The target is a bacterial ferredoxin.

Target sequence: MSELPEVQPVEIVRHIFLFATPTKLKCTSDPELGKELWDYLKRRLQELGYGDPRRGGIHRTKADCLRVCERGPTVVVYPDGVWYHSMTTEKLERVIQEHLIGGEVVAEFVNRAPFRKLD

Starting minibinder: GKSLFSKGERRTILKILASLYILNLRDPEKSERYFRNLVRNFSESEKKEAREMFDEIIRTGDYYKYLNQ

All structures and outcomes here are computed, not measured in experiments.

Problem: What is the predicted binding outcome of mutating the binder's leucine 23 to phenylalanine and phenylalanine 42 to valine?

Solution: No meaningful shift, so the starting design remains the current lead. In helix 1, Leu23 rests on target Pro79, whereas phenylalanine only grazes target Ile12. Loop residue 42 goes from no steady contact to brushing target Arg67.

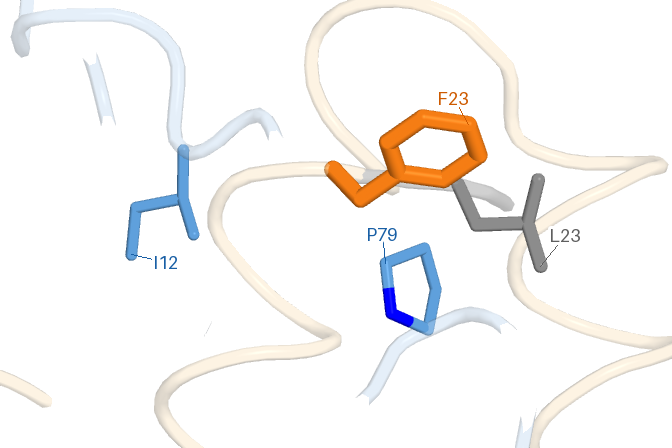
Leucine 23 to phenylalanine, with the old side chain gray, the new one orange, and target Ile12 and Pro79 blue. In every panel, a dashed line is a polar contact in that particular model; a bond that most other predictions lack is treated as absent in the text.

Problem: Rate lysine 7 to glutamate, asparagine 24 to tyrosine, valine 39 to leucine and arginine 40 to lysine together: helps, hurts, or neutral?

Solution: Helps, by prediction, and this variant becomes the current lead. None of these positions steadily touches the target before or after. Binder Phe42 settles against target Arg67 while Thr12 and Ser19 in the binder lose some packing, suggesting an indirect effect.

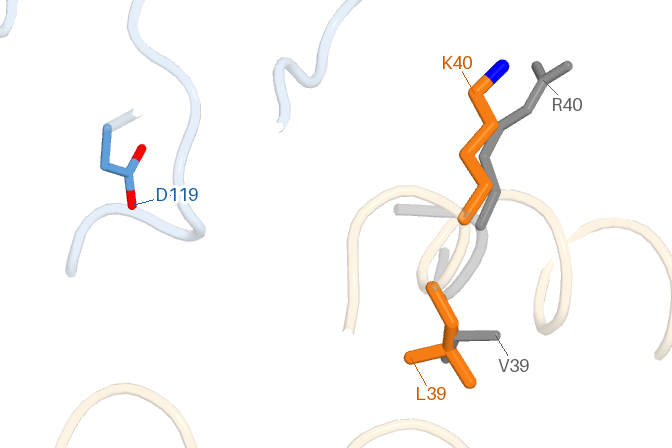
Arginine 40 to lysine and valine 39 to leucine, with target Asp119.

Problem: Is glutamate 9 to alanine likely to strengthen binding?

Solution: No, it is predicted to be neutral and is not kept. This helix 1 position loses its salt bridge to target Arg67 and most of its contact with target Leu66. A new hydrogen bond from binder Thr12 to the target's Asp64 backbone may compensate.

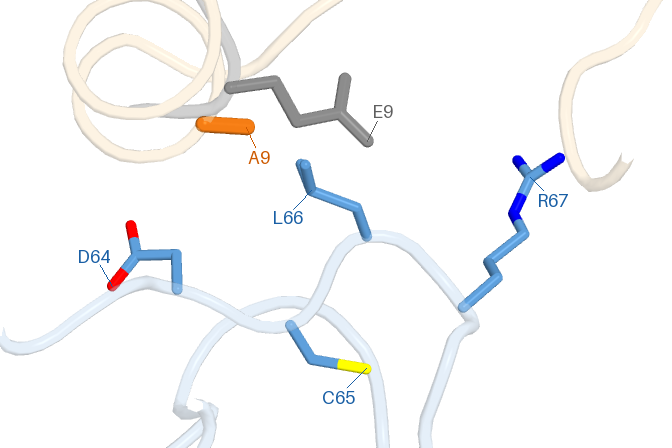
Glutamate 9 to alanine, with target Asp64, Leu66 and Arg67.

Problem: Does a variant with isoleucine 16 to leucine, isoleucine 22 to valine, asparagine 41 to tyrosine and phenylalanine 42 to aspartate outperform the current lead?

Solution: No, it is predicted to underperform badly, and no reliable binding arrangement emerges. The original residues touch target Phe17, Tyr78, Ile12, Phe115 and Arg67, among others. With so much disturbed, no single mutation can be blamed.

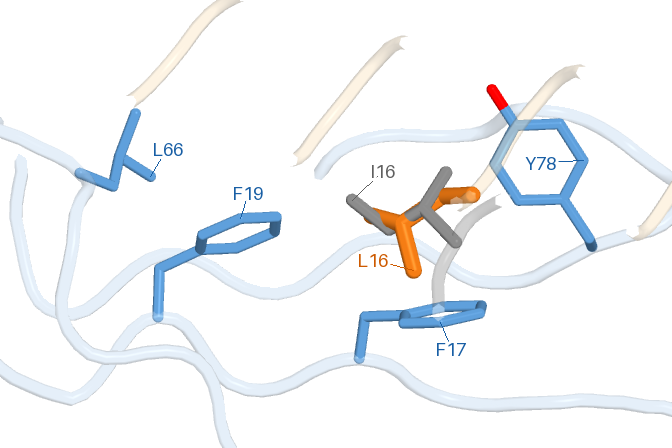
Isoleucine 16 to leucine, with target Phe17 and Tyr78.

Problem: I would appreciate your view: does isoleucine 13 to arginine make the binder stick better?

Solution: No, predicted binding worsens. Ile13 in helix 1 lies against target Leu66, while arginine finds no lasting partner. A charged side chain probably suits this hydrophobic spot poorly.

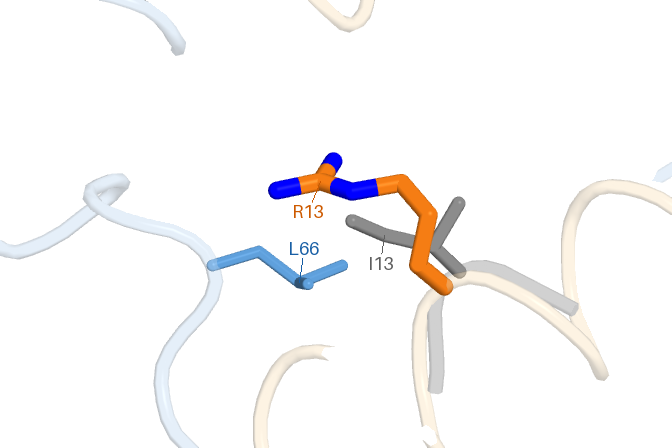
Isoleucine 13 to arginine, with target Leu66.

Problem: How would you characterise the impact of lysine 15 to glutamine and tyrosine 34 to asparagine on the bound state?

Solution: The modelled bound state is stabilised, and both mutations are kept. In helix 1, Gln15 retains lysine's packing against target Phe17 but not Thr61. In helix 2, Tyr34 lies on target Asp80 and Gly81 and hydrogen bonds to the Asp80 backbone; the smaller asparagine bonds to the backbone of both Pro79 and Asp80. A compact amide may fit this target loop better, though either mutation could be responsible.

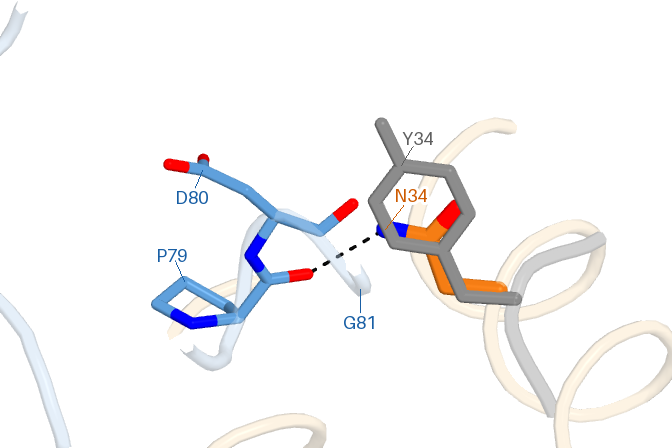
Tyrosine 34 to asparagine, with target Pro79, Asp80 and Gly81.

Problem: What is the binding outcome of methionine 53 to leucine?

Solution: A predicted improvement, which is carried forward. Neither side chain at this helix 3 position holds a target contact, yet binder Gln15, Ser19 and Lys40 gain packing against target His15, Ile12 and Phe115, respectively. Leucine may subtly adjust how the helices sit together.

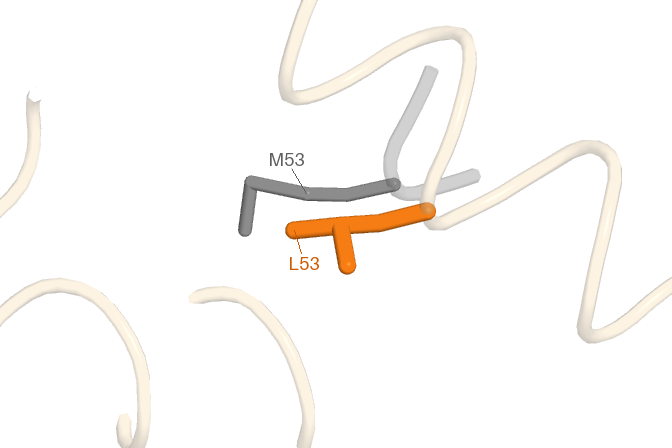
Methionine 53 to leucine, with no target residue near enough to draw.

Problem: Rate lysine 40 to arginine with lysine 47 to arginine: helps, hurts, or neutral?

Solution: Helps predicted binding, and both join the current lead. The restored loop residue Arg40 leans on target Phe115 as lysine does, and position 47 in helix 3 stays unengaged. Binder Tyr64 gains contact with target Val10, but the contacts offer no clear explanation.

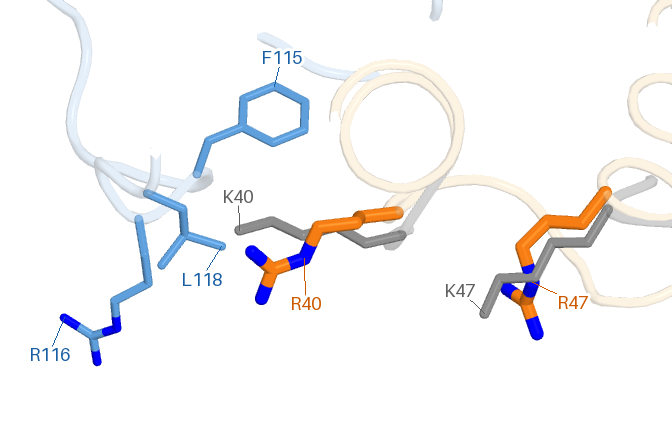
Lysines 40 and 47 to arginine, with target Phe115, Arg116 and Leu118.

Problem: Are leucine 20 to phenylalanine and threonine 60 to serine likely to strengthen binding?

Solution: No, they are expected to weaken it. Leu20 in helix 1 covers target Tyr78 and Pro79; phenylalanine keeps only Tyr78, and the binder shifts. The ring may fit poorly, although the mutation at 60, outside the interface, could contribute.

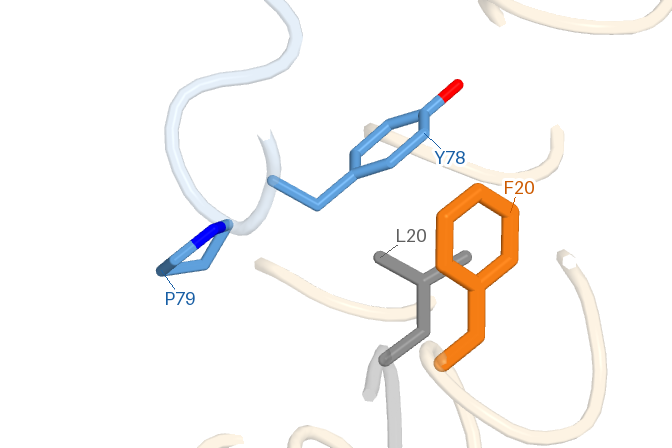
Leucine 20 to phenylalanine, with target Tyr78 and Pro79.

Problem: Is it correct to say that the variant with isoleucine 16 to histidine and serine 19 to alanine outperforms the current lead?

Solution: No, its predicted binding is far worse. Ile16 nestles against target Phe17 and Tyr78. Histidine still meets Phe17 and hydrogen bonds to Tyr78, but burying a polar ring among aromatics may cost more than that bond repays. Binder residue 19 also trades target Pro79 for Phe17, so the cause is uncertain.

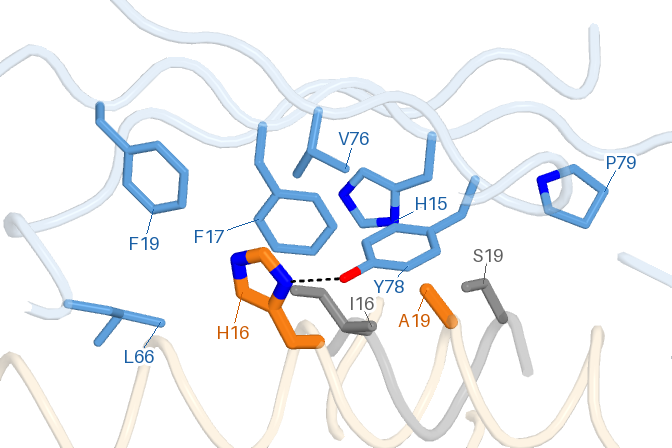
Isoleucine 16 to histidine and serine 19 to alanine, with target Phe17, Tyr78 and Pro79.

Problem: In your view, do threonine 12 to tryptophan, serine 19 to alanine, leucine 20 to valine and phenylalanine 42 to arginine make the binder stick better?

Solution: No, computed binding is much worse. Bulky Trp12 reaches target Phe19 and Asp64 but leaves Phe17, Ala19 and Val20 lose target Pro79, and Arg42 brings positive charge beside target Arg67. The binder shifts and its Glu9 salt bridge breaks. Crowding and repulsion are both plausible causes.

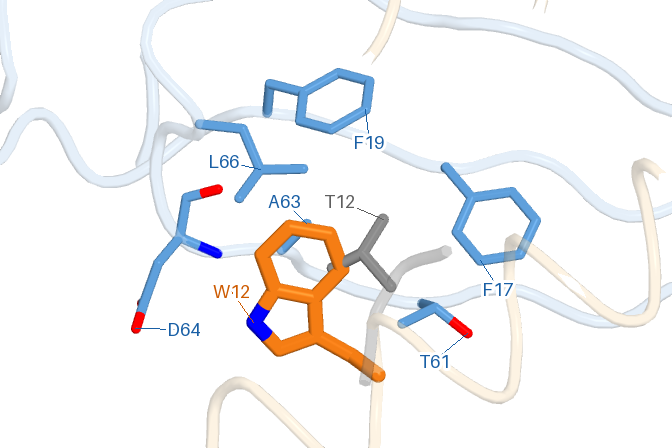
Threonine 12 to tryptophan, with target Phe17, Phe19, Ala63 and Leu66.

Problem: How do serine 19 to methionine, leucine 20 to isoleucine, tyrosine 21 to threonine and isoleucine 22 to valine affect the bound state?

Solution: It is strongly destabilised in the model. Met19 reaches target Ile12 and His15, but it and Ile20 lose target Pro79. Val22 only skims target Ile12, and position 21 remains unengaged. The binder moves, suggesting that this reshaped stretch of helix 1 fits less well.

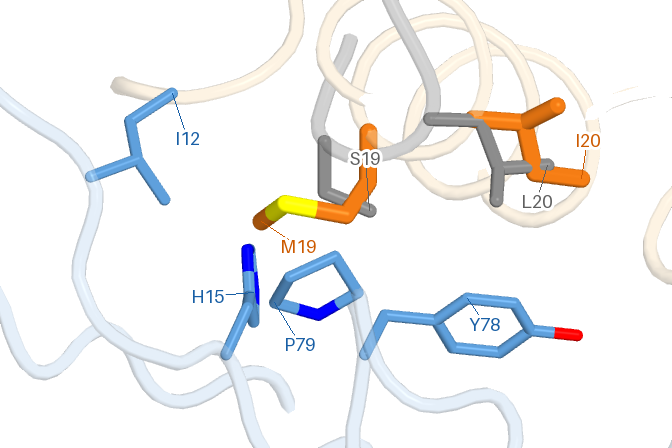
Serine 19 to methionine and leucine 20 to isoleucine, with target Ile12, His15, Tyr78 and Pro79.

Problem: What is the binding outcome of glutamine 15 to methionine?

Solution: No meaningful shift is predicted, so glutamine stays. Methionine keeps the contacts with target His15 and Phe17 and replaces the current lead's hydrogen bond to target Thr61 with packing, apparently an even trade.

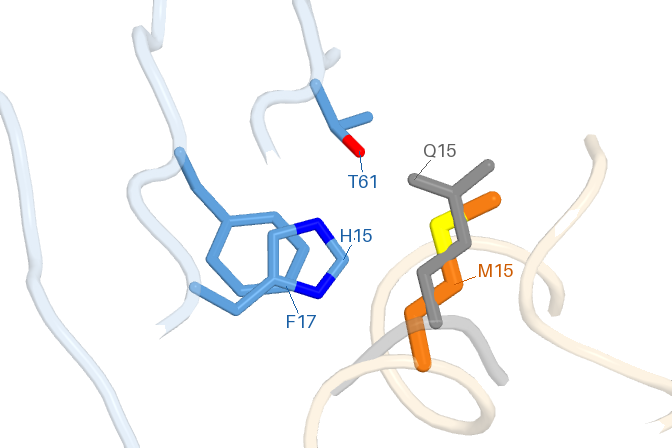
Glutamine 15 to methionine, with target His15, Phe17 and Thr61.

Problem: Rate glutamine 15 to phenylalanine with glutamate 46 to arginine: helps, hurts, or neutral?

Solution: Hurts greatly in the prediction, which cannot place the binder reliably. Glu46 in helix 3 forms a salt bridge with target Arg67, so reversing its charge probably brings repulsion. Phenylalanine also cannot reproduce glutamine's hydrogen bond to target Thr61. The two effects cannot be separated.

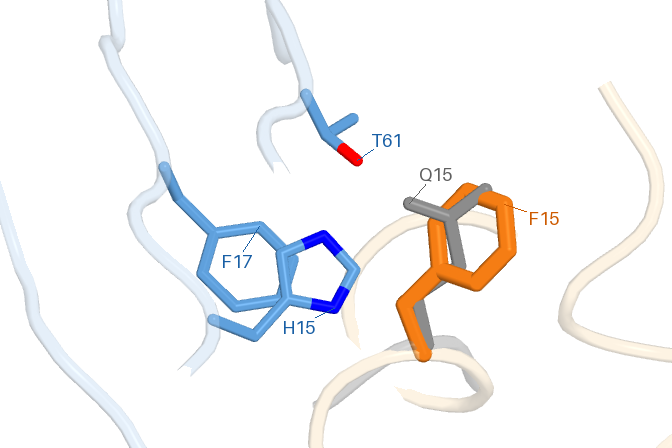
Glutamine 15 to phenylalanine, with target His15, Phe17 and Thr61.

Problem: Is asparagine 34 to histidine likely to strengthen binding?

Solution: No, it is predicted to weaken it sharply. Histidine presses against target Tyr78, Pro79 and Asp80 but loses the Asp80 backbone hydrogen bond. Binder Thr12, Gln15 and Ser19 also lose contacts, though others form. The ring may unsettle helix 1 on the target.

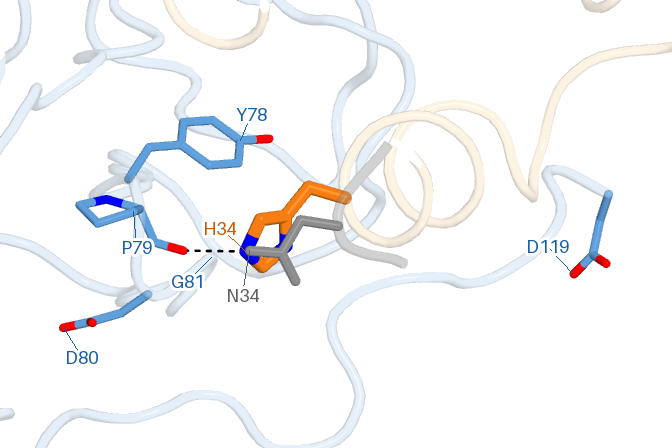
Asparagine 34 to histidine, with target Tyr78, Pro79 and Asp80.

Problem: Does the variant with isoleucine 16 to methionine and glycine 61 to leucine outperform the current lead?

Solution: No, it is computed to fall far short. Met16 keeps target Phe17 and Tyr78 and adds Leu66, but the binder shifts, and its Tyr63 and Tyr64 lose contacts around target Val10 and Ile12. Loop residue 61 has no steady target partner either way, yet glycine's flexibility may help position helix 4. Either mutation could be responsible.

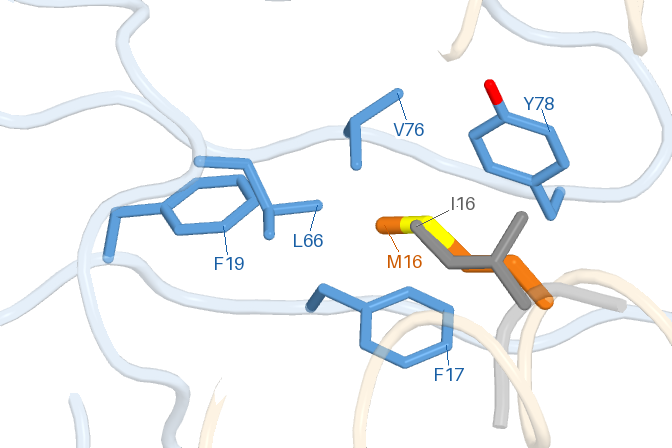
Isoleucine 16 to methionine, with target Phe17, Leu66 and Tyr78.

Problem: I would welcome your opinion: does aspartate 62 to glutamate make the binder stick better?

Solution: Yes, predicted binding improves, and this becomes the current lead. The loop side chain lengthens and keeps its charge, but neither form steadily touches the target. The contacts do not explain the gain.

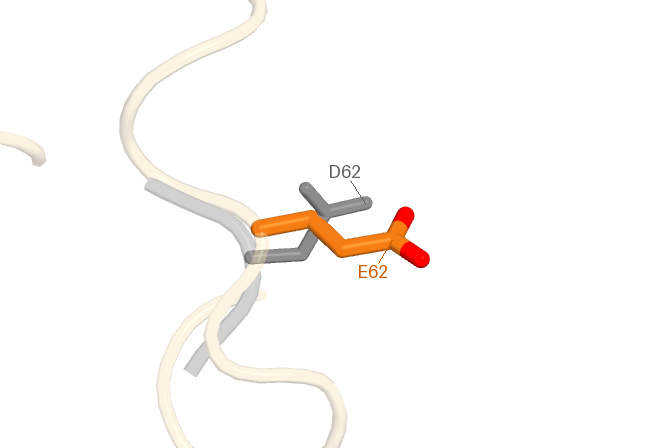
Aspartate 62 to glutamate, with no target residue near enough to draw.

Problem: How would you characterise the impact of serine 19 to leucine on the bound state?

Solution: The modelled bound state is destabilised, so serine stays. Leucine adds target His15 and Phe17 to serine's partners, Tyr78 and Pro79. However, binder Gln15, Ile22 and Tyr63 lose packing against target His15, Ile12 and Pro9, respectively, so the extra bulk may prop the surfaces apart.

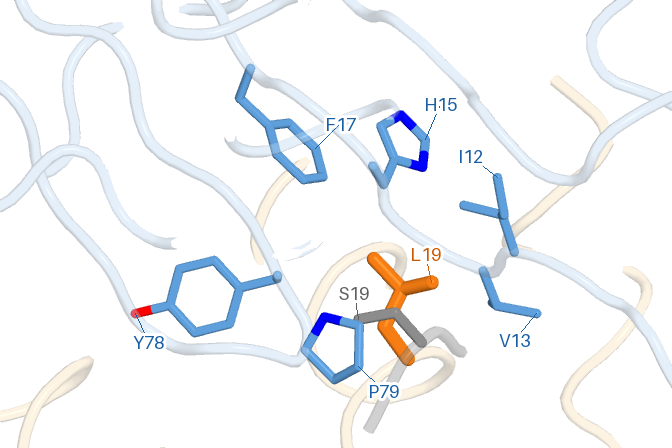
Serine 19 to leucine, with target His15, Phe17, Tyr78 and Pro79.

The best design overall is predicted to bind far better than the start. It carries lysine 7 to glutamate, lysine 15 to glutamine, asparagine 24 to tyrosine, tyrosine 34 to asparagine, valine 39 to leucine, lysine 47 to arginine, methionine 53 to leucine and aspartate 62 to glutamate.

Final sequence: GKSLFSEGERRTILQILASLYILYLRDPEKSERNFRNLLRNFSESERKEARELFDEIIRTGEYYKYLNQ

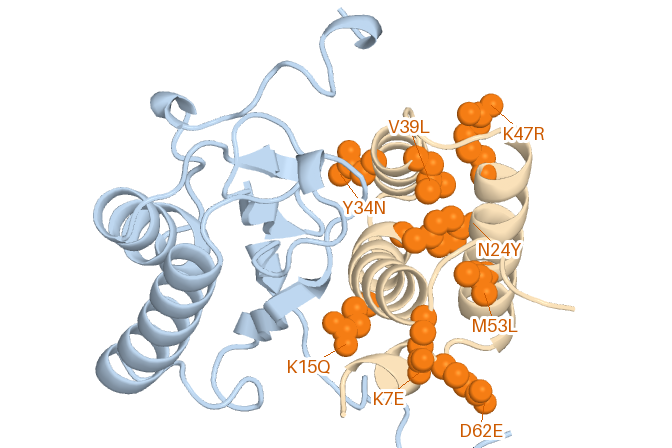
The final complex, with the target pale blue, the binder pale orange and mutated side chains as orange spheres.

The predictions favor a binder whose helix 1 lays aliphatic side chains on the target's hydrophobic surface: Ile16 on target Phe17 and Tyr78, Leu20 on target Tyr78 and Pro79, and Ile22 on target Ile12. They also favor small residues at binder positions 12 and 19, glutamine or methionine at 15, and asparagine at 34 for backbone hydrogen bonding. Binder Glu9, Phe42 and Glu46 surround target Arg67, though Glu9 appears dispensable, while binder Tyr63, Tyr64 and Leu67 cover target Pro9, Val10 and Ile12.

Single mutations argue against arginine at 13, leucine at 19 and histidine at 34. Combined variants warn, less certainly, against polarity at 16, rings at 12 or 20, replacing binder Gly61, and positive charge near target Arg67. Conservative changes outside the interface, as at 53 and 62, can improve predicted binding where added contacts often do not.